# A nanobody against the strand and helices of a universal stress protein

The surface this nanobody covers combines a β-strand with accessible backbone groups, hydrophobic side chains on nearby helices and loops, and several charged residues. It belongs to a universal stress protein from a Planctomycetota bacterium. All structures here are computed, so every effect on binding is a prediction rather than a measurement.

Target sequence: MLEIRKILVAIDFSEWSSRSVNYASLMAQRFGADLDLVHVIMPATLSSPGMPLITPSLLSLDESYEVKGRADLEHQADELRAHGLKVRPLLVVGDPLEEILRAARDGQADLLVMGTHGRTGLTHLLLGSVAENLLRRSPCPVLCVRKP

Starting nanobody: DVQLVESGGGLVQPGGSLRLSCAASGRYVYLLNMGWFRQAPGKAREFVVAISSSGSTKDAVSLEGRFTISRDNAKNTVYLQINSLRPEDTAVYYCASSNTLNFEPFDNPGGLNYWGQGTLVTVSS

In silico complex, binder last:
């Protein structure tokens, strides 16, 4: 018998991730599952392979993303806890694909919930390359939430 | 991709002090939280202290403030200053880190991505 006890939701704080959180929350309530909320900060050195040495400006930018991401995650977690859910916010640095996969494995997720298009710069396919690879490589079933 | 290398272990007298070093290498190690664990012979590995990229620290309650962590971001190196050494501090000391930027992985070390090889500290009895 399949039991869903842990649901991992990937968040980038776009309107897409709000829908993903809503679906994950509904399923967590129905299954009595706990929620892991993961947000991945991609440092400049990973997002721009030609980027030169780390500078004080890049360090400051990465630090500001960490502060904002932590605040947004805790705010989201508190909202979900107000609905009676047990929620673990996870702020992670690295490559989004690899870190979401790691979070799913390490947290023993039974379901991964994610949006198909998350960042404002993605204006083409309904399914981004990260989402496509997560579907192929996820250790558990994936629920993709798309724009209507 | 991230590598951690400890150094500074050795034999010390009770009441002495020792400073351990953990050098980190990798493209974004300046964002990672880093911390220290120790494992005495025949005992479970236990958390000692951790430090965030911004310098915030988390200590194990049982260590009475004798262990101080500091960080040199220019060298990507974290230091563990151990004061008032006691024979029960004899252990292999491990540096550890995680791509997760919360301190929680230090309470549940299965979530720590990166571990050093360890450095032995022996306090003579």
């Amino acid at each position: 018998m399949l039991e869903i006890r842990k649901i991992l939701v990937a968040i980038d704080f776009s309107e897409w991730s709000s829908r993903s959180v809503n679906y994950a929350s509904l399923m967590a309530q129905r299954f009595g599952a706990d929620l892991d909320l993961v947000h991945v900060i991609m440092p400049a050195t990973l997002s721009s392979p030609g980027m030169p040495l780390i500078t004080p400006s890049l360090l400051s930018l990465d630090e500001s993303y960490e502060v904002k991401g932590r605040a947004d995650l805790e705010h989201q977690a508190d909202e979900l806890r107000a609905h009676g859910l047990k929620v673990r916010p996870l702020l992670v640095v690295g490559d989004p694909l690899e870190e979401i996969l790691r979070a799913a494995r390490d947290g023993q997720a039974d379901l991964l919930v994610m949006g198909t298009h998350g960042r404002t710069g993605l204006t083409h396919l309904l399914l981004g390359s990260v989402a496509e690879n997560l579907l192929r490589r996820s250790p558990c079933p994936v629920l993709c939430v798309r724009k209507p | 991709d991230v590598q951690l290398v400890e150094s500074g272990g050795g034999l010390v007298q009770p009441g002495g002090s020792l400073r351990l070093s953990c050098a980190a290498s990798g493209r974004y190690v300046y964002l990672l939280n880093m911390g220290w664990f120790r494992q005495a012979p025949g005992k479970a590995r236990e958390f000692v202290v951790a430090i965030s990229s911004s310098g915030s620290t988390k200590d194990a309650v049982s260590l009475e403030g004798r262990f101080t962590i500091s960080r040199d971001n220019a060298k990507n190196t974290v230091y563990l200053q151990i004061n008032s050494l006691r024979p029960e501090d004899t252990a292999v000391y491990y540096c550890a880190s995680s791509n997760t930027l919360n301190f929680e992985p230090f309470d549940n070390p299965g979530g720590l991505n990166y571990w050093g090889q360890g450095t032995l500290v022996t306090v003579s009895s």

Residues are numbered sequentially along each chain, not by an antibody scheme.

At the start, the binder's CDR1 loop rests Arg27 on target Thr45 and Tyr28 on target Pro43, Leu46 and Val93, while its Tyr30 and Leu31 meet target Asp62. In CDR3, Asn99, Leu101 and Asn102 hydrogen-bond to the target strand running from Pro89 to Val93, and Glu104 forms a salt bridge with target Arg88. Each variant is made from, and compared with, the best design so far, called the working design.

## CDR1 beside the target's Asp62

With methionine in place of binder Tyr30, the variant ranks worse. Tyrosine lies against target Ile54, Leu59 and Asp62 and hydrogen-bonds to that aspartate. The variant cannot be placed reliably, but methionine offers neither a ring nor a hydroxyl, which may explain the loss.

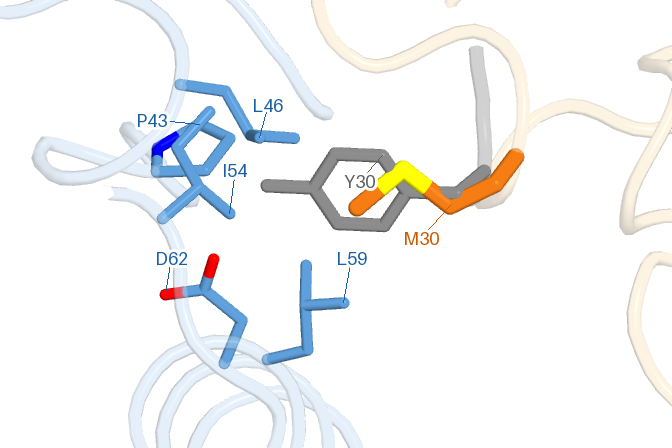
Methionine in place of binder Tyr30, with the old side chain gray, the new one orange and target residues, including Ile54, Leu59 and Asp62, blue. Only one of the repeated predictions is pictured each time, with dashes for its possible hydrogen bonds; some don't hold up in repeat predictions, and the text doesn't count them.

## CDR3 along the strand, with CDR1 alongside

Leucine in place of binder Phe103 greatly reduces predicted binding. This CDR3 phenylalanine has no consistent contact with the target, and the variant's pose is uncertain, so contacts do not explain the result. The ring may help shape its own loop.

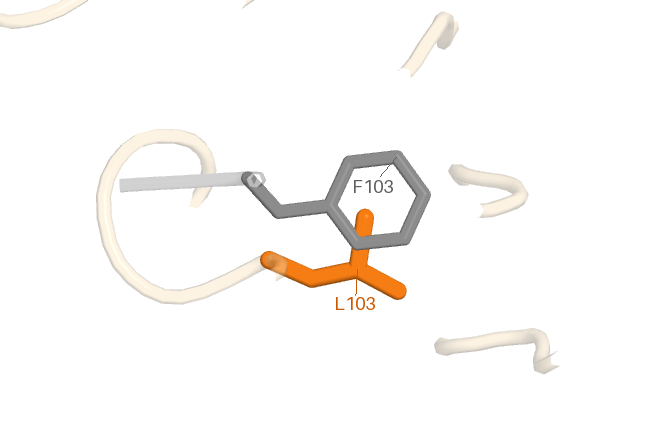
Leucine in place of binder Phe103, with no target residue near enough to draw.

Isoleucine in place of binder Asn102 ranks far worse. Asparagine hydrogen-bonds to the backbone of target Pro89 and Leu91. No dependable pose emerges for the variant, but a hydrocarbon side chain cannot make those bonds and could leave the strand's polar groups without partners.

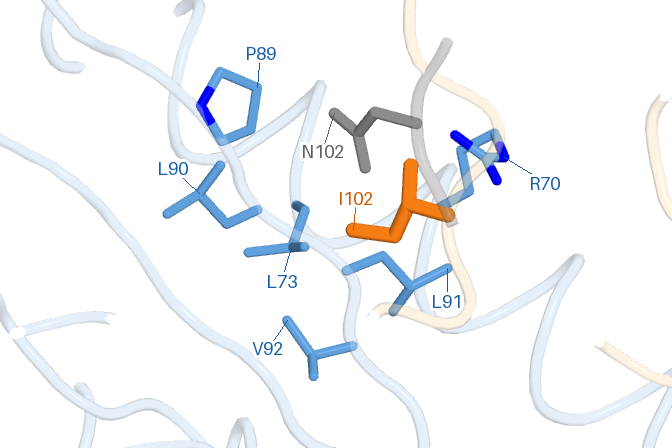
Isoleucine in place of binder Asn102, overlaid on the working design's pose near target Pro89, Leu90 and Leu91.

Two CDR1 substitutions, tyrosine in place of Arg27 and asparagine in place of Leu32, together reduce predicted binding sharply. Arg27 leans on target Thr45, while Leu32 only grazes target Val93. The new contacts are uncertain, and either substitution could be responsible.

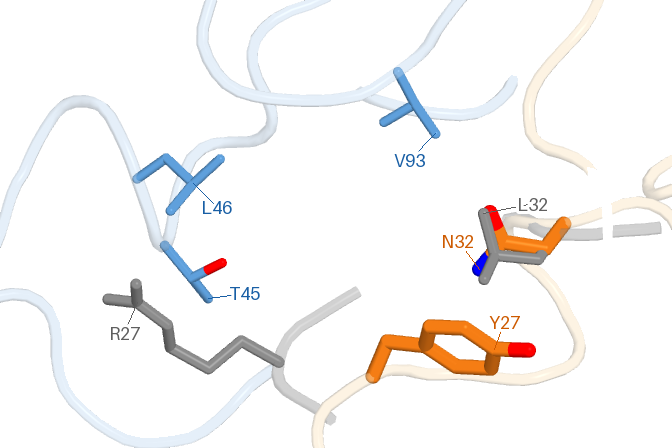
Tyrosine in place of binder Arg27 and asparagine in place of Leu32, overlaid on the working design's pose beside target Thr45, Leu46 and Val93.

A binder with glycine in place of Arg27 and methionine in place of Leu101 ranks far worse. Leu101 sits against target Leu91 and Val93, and its backbone hydrogen-bonds to target Arg70 and the Leu91 backbone. Both replacements could loosen their loops, but the variant has no trustworthy pose and the two effects cannot be separated.

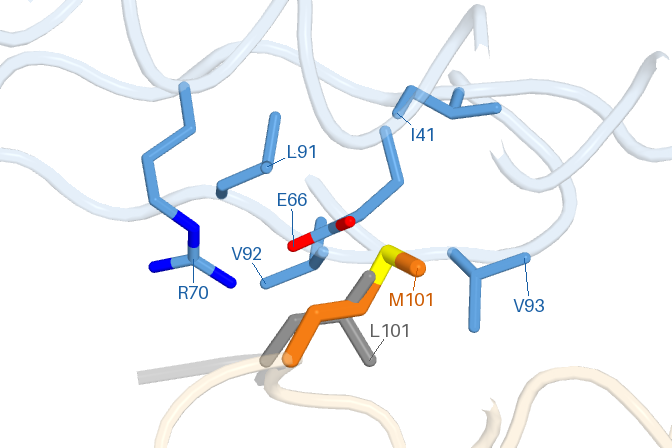
Methionine in place of binder Leu101, near target Arg70, Leu91 and Val93.

Histidine in place of binder Asn102 leaves predicted binding much reduced. Histidine can form hydrogen bonds, so polarity alone seems insufficient here. Its placement is unresolved, though the ring may be unable to reach the backbone of target Pro89 and Leu91 as the amide does.

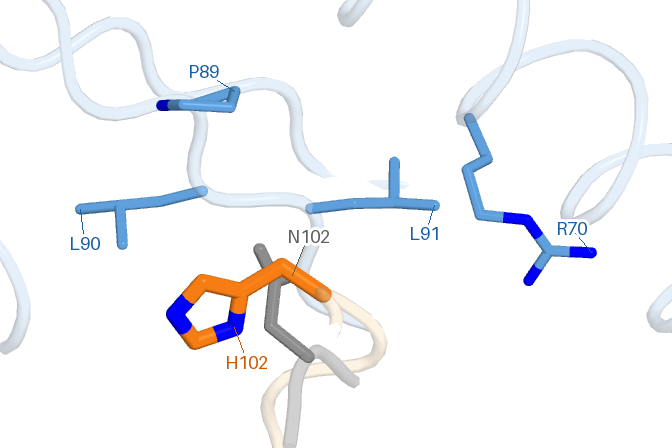
Histidine in place of binder Asn102, with target Arg70, Pro89, Leu90 and Leu91.

When the binder carries leucine in place of Arg27 and phenylalanine in place of Leu101, it ranks far worse. A ring might crowd the spot where Leu101 meets target Leu91 and Val93, disturbing the backbone pairing. This is tentative, since the pose is uncertain and the residue facing target Thr45 changes too.

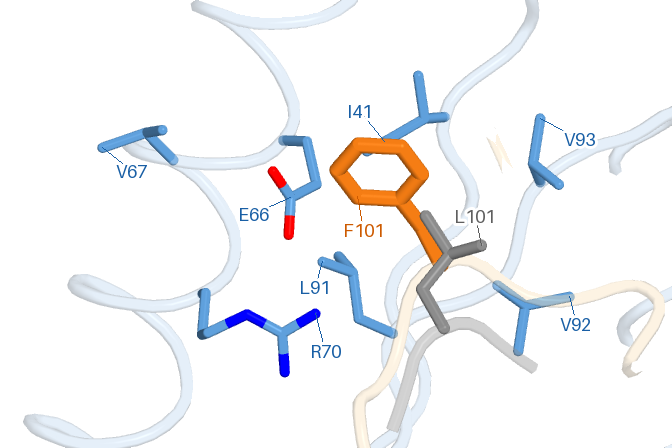
Phenylalanine in place of binder Leu101, overlaid on the working design's pose among target Glu66, Arg70, Leu91 and Val93.

Predicted binding is greatly reduced by tryptophan in place of binder Asn102. The modelling gives no reliable arrangement for this variant. A bulky indole is probably hard to accommodate where a small amide bonds directly to the target's backbone.

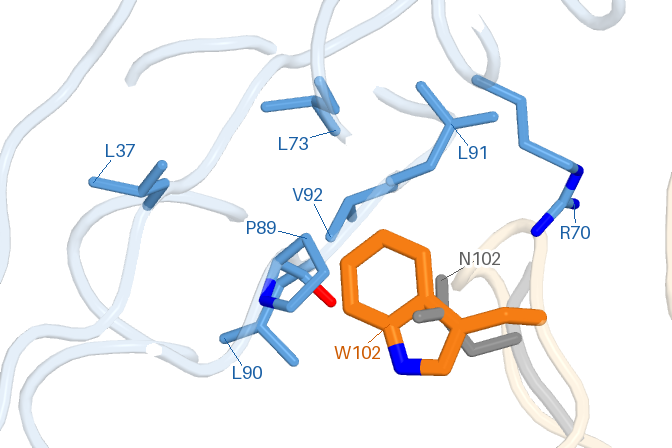
Tryptophan in place of binder Asn102, overlaid on the working design's pose near target Arg70, Leu73, Pro89 and Leu91.

Valine in place of binder Leu31, paired with glycine in place of Asn102, ranks far worse. Valine shortens the side chain that touches target Asp62, and glycine removes the one that bonds to the strand. Either loss could matter, and the variant's own contacts remain undetermined.

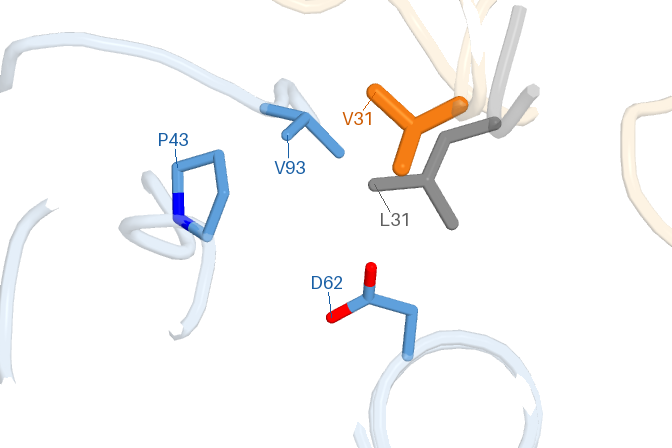
Valine in place of binder Leu31, with target Pro43, Asp62 and Val93.

With methionine in place of binder Leu32 and arginine in place of Asn102, predicted binding is sharply reduced. Arginine replaces the strand-binding amide with a long, positive side chain that target Arg70 might repel. There is no credible pose to confirm this, and methionine may also contribute.

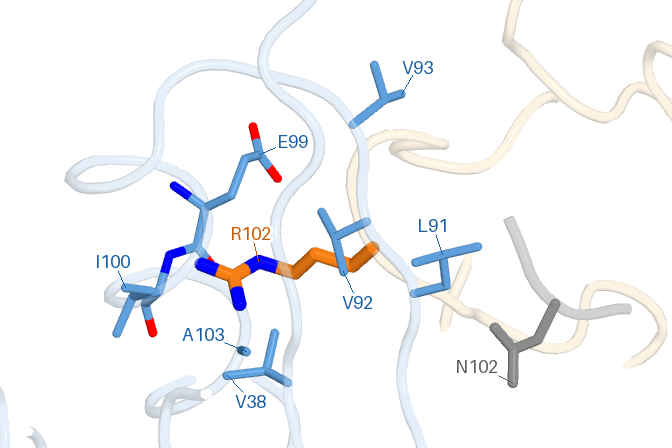
Arginine in place of binder Asn102, overlaid on the working design's pose near target Leu91, Val92, Val93 and Glu99.

## The CDR1 leucines near target Asp62 and Val93

Tryptophan in place of binder Leu32 ranks far worse. Leucine makes only glancing contact with target Val93, but light contact need not mean spare room. The larger ring may disturb the binder's own loop packing, although its position cannot be established.

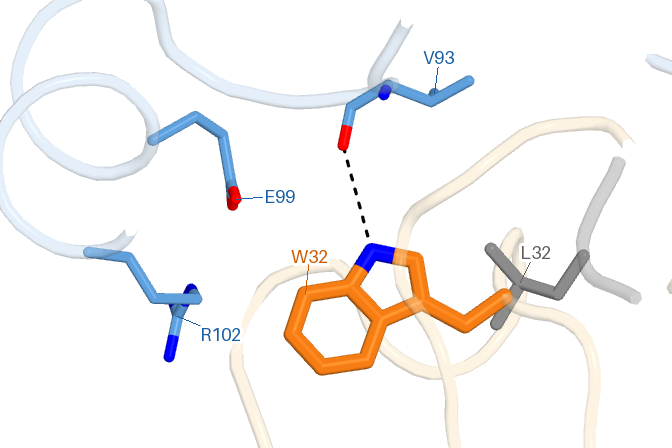
Tryptophan in place of binder Leu32, with target Val93, Glu99 and Arg102.

Asparagine in place of binder Leu31 strongly reduces predicted binding. Leucine rests against target Asp62, whereas the new contacts are unknown. The two side chains branch similarly, so the result suggests that leucine's nonpolar surface matters even beside a charged residue.

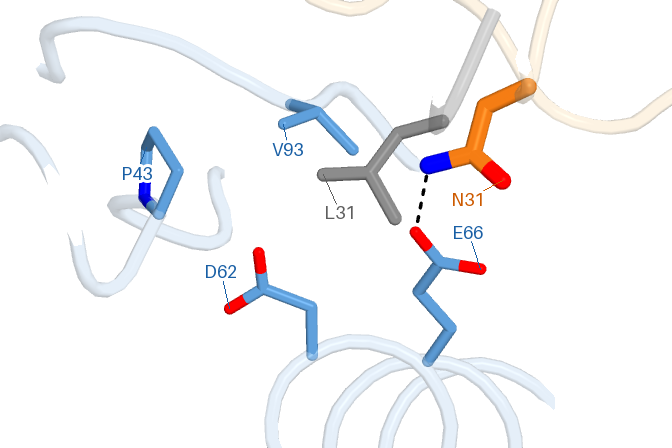
Asparagine in place of binder Leu31, with target Pro43, Asp62, Glu66 and Val93.

## CDR3 where strand meets helix

With glutamate in place of binder Asn102 and leucine in place of Pro105, the variant ranks better. Glu102 gives up the hydrogen bond to target Pro89 but still bonds to the Leu91 backbone, lies against Leu90 and forms a salt bridge with Arg70. Binder Leu101 also gains contact with target Glu66. The salt bridge plausibly outweighs the nearby like charge of target Glu74.

Neither proline nor leucine at binder position 105 touches the target consistently. Replacing a proline can still alter a loop, so the gain cannot be assigned to glutamate alone. Both substitutions enter the working design.

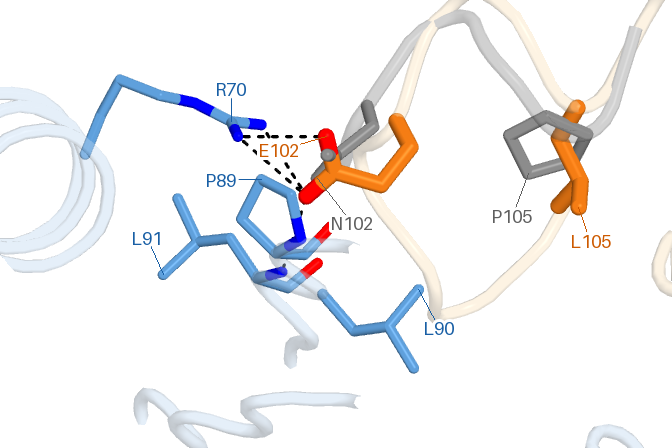
Glutamate in place of binder Asn102 and leucine in place of Pro105, with target Arg70, Pro89, Leu90 and Leu91.

## Along CDR1

Isoleucine in place of binder Tyr30 ranks far worse than the updated working design. Its placement is uncertain, but it cannot hydrogen-bond to target Asp62 through its side chain and probably falls short of tyrosine's reach toward target Ile54 and Leu59.

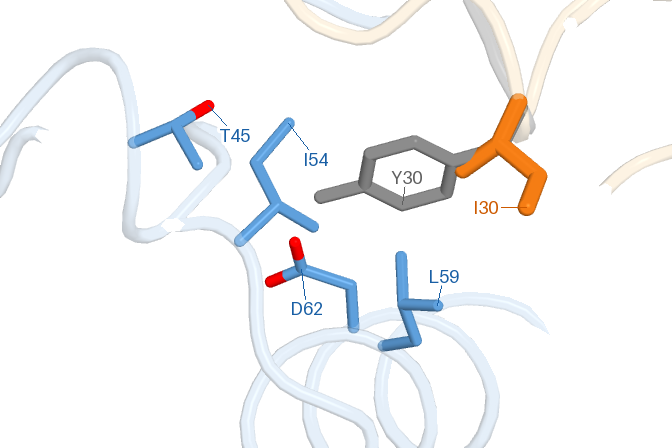
Isoleucine in place of binder Tyr30, overlaid on the working design's pose near target Ile54, Leu59 and Asp62.

For tryptophan in place of binder Tyr30, predicted binding is greatly reduced. Tryptophan is aromatic and can donate a hydrogen bond, yet the variant settles into no convincing pose. Taken with methionine and isoleucine, this suggests that the site suits tyrosine's particular size and hydroxyl position.

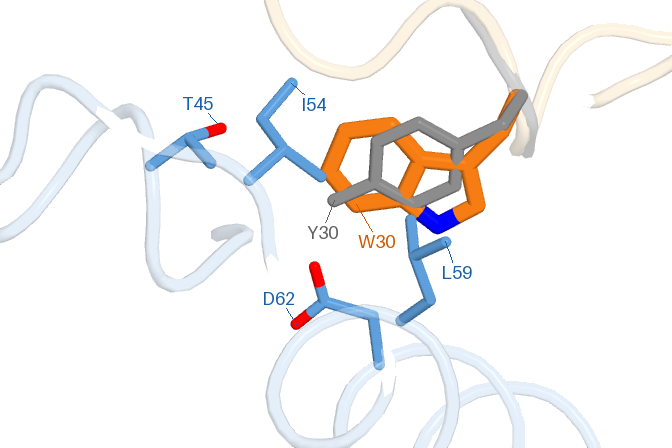
Tryptophan in place of binder Tyr30, overlaid on the working design's pose near target Thr45, Ile54, Leu59 and Asp62.

Leucine in place of binder Asn33 improves predicted binding. Neither residue keeps a contact with the target, so the interface offers no direct explanation. Leucine may support the binding loops through packing within the nanobody. Leu33 joins Glu102 and Leu105 in the working design.

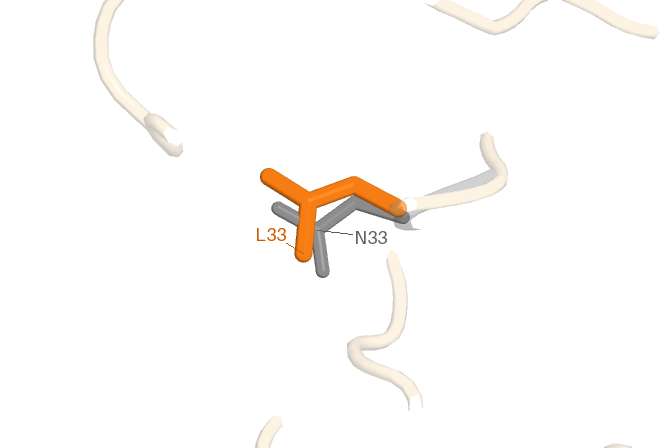
Leucine in place of binder Asn33, with no target residue near enough to draw.

## The backbone pairing at target Leu91 and Val93

Glycine in place of binder Thr100, together with phenylalanine in place of Leu101, ranks far worse. In the working design, Thr100 touches target Val92, and Leu101 fits against target Glu66, Leu91 and Val93. The new pose is unreliable, but glycine could loosen this paired segment while phenylalanine crowds it. Neither substitution is tested alone.

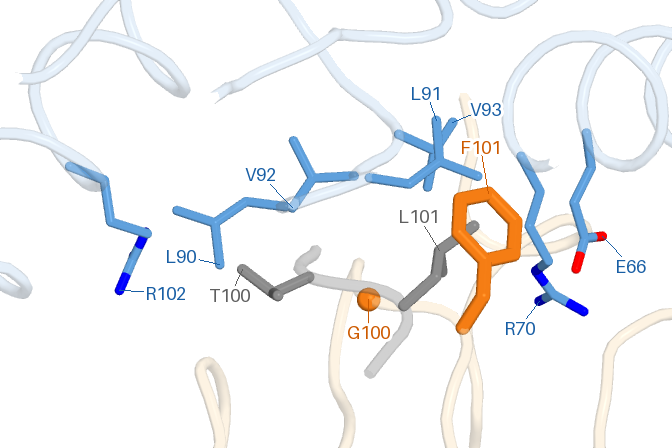
Glycine in place of binder Thr100 and phenylalanine in place of Leu101, near target Glu66, Arg70, Leu91, Val92 and Val93.

Lysine in place of binder Asn99 and tyrosine in place of Glu102 together leave predicted binding much reduced. Lys99 keeps the backbone pairing with target Val93 and forms a salt bridge with target Glu99, but loses asparagine's additional hydrogen bond to the Val93 backbone. Tyr102 lies against target Arg88, giving up glutamate's contacts with target Arg70, Leu90 and Leu91.

Elsewhere, binder Leu31 gains contact with target Pro43, and binder Arg27 loses its backbone hydrogen bond to target Thr45. The new contacts apparently do not make up for those lost, and the working design stays as it is.

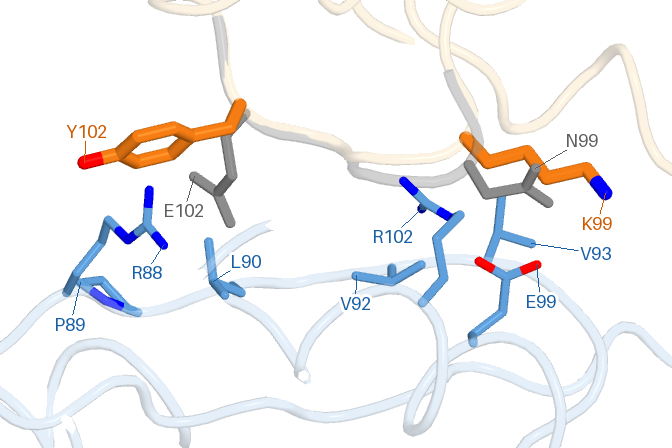
Lysine in place of binder Asn99 and tyrosine in place of Glu102, near target Arg88, Leu90, Val93 and Glu99.

## The whole interface

The best design overall carries leucine in place of Asn33, glutamate in place of Asn102 and leucine in place of Pro105. It ranks far better than the starting nanobody, and its interface is predicted with moderate confidence.

Final nanobody: DVQLVESGGGLVQPGGSLRLSCAASGRYVYLLLMGWFRQAPGKAREFVVAISSSGSTKDAVSLEGRFTISRDNAKNTVYLQINSLRPEDTAVYYCASSNTLEFELFDNPGGLNYWGQGTLVTVSS

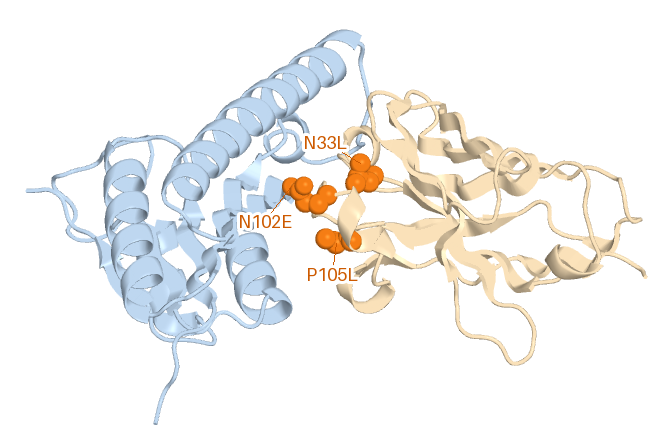
The whole final complex, with the target pale blue, the binder pale orange and the side chains that differ from the start as orange spheres.

The predictions favor a binder whose CDR3 pairs with the target strand, backbone to backbone, through positions 99 and 101. Asn99 adds a side-chain bond to the backbone of target Val93, Thr100 meets target Val92, and Leu101 covers target Glu66, Leu91 and Val93. At binder position 102 they favor glutamate, tested together with Leu105, which reaches both the strand backbone and target Arg70.

In CDR1, the favored design keeps Arg27 at target Thr45 and Leu46, an aromatic Tyr28 on the hydrophobic patch, and Tyr30 and Leu31 at target Asp62. Ser53 of CDR2 adds a hydrogen bond to target Glu66. Binder Leu32, Leu33 and Phe103 are preferred over the alternatives seen, despite little or no target contact.

The predictions argue against replacing binder Tyr30, putting asparagine at 31 or tryptophan at 32, and placing isoleucine or a ring at 102. Changes at binder positions 27 and 99 through 101 also warrant caution, though that evidence comes only from paired substitutions.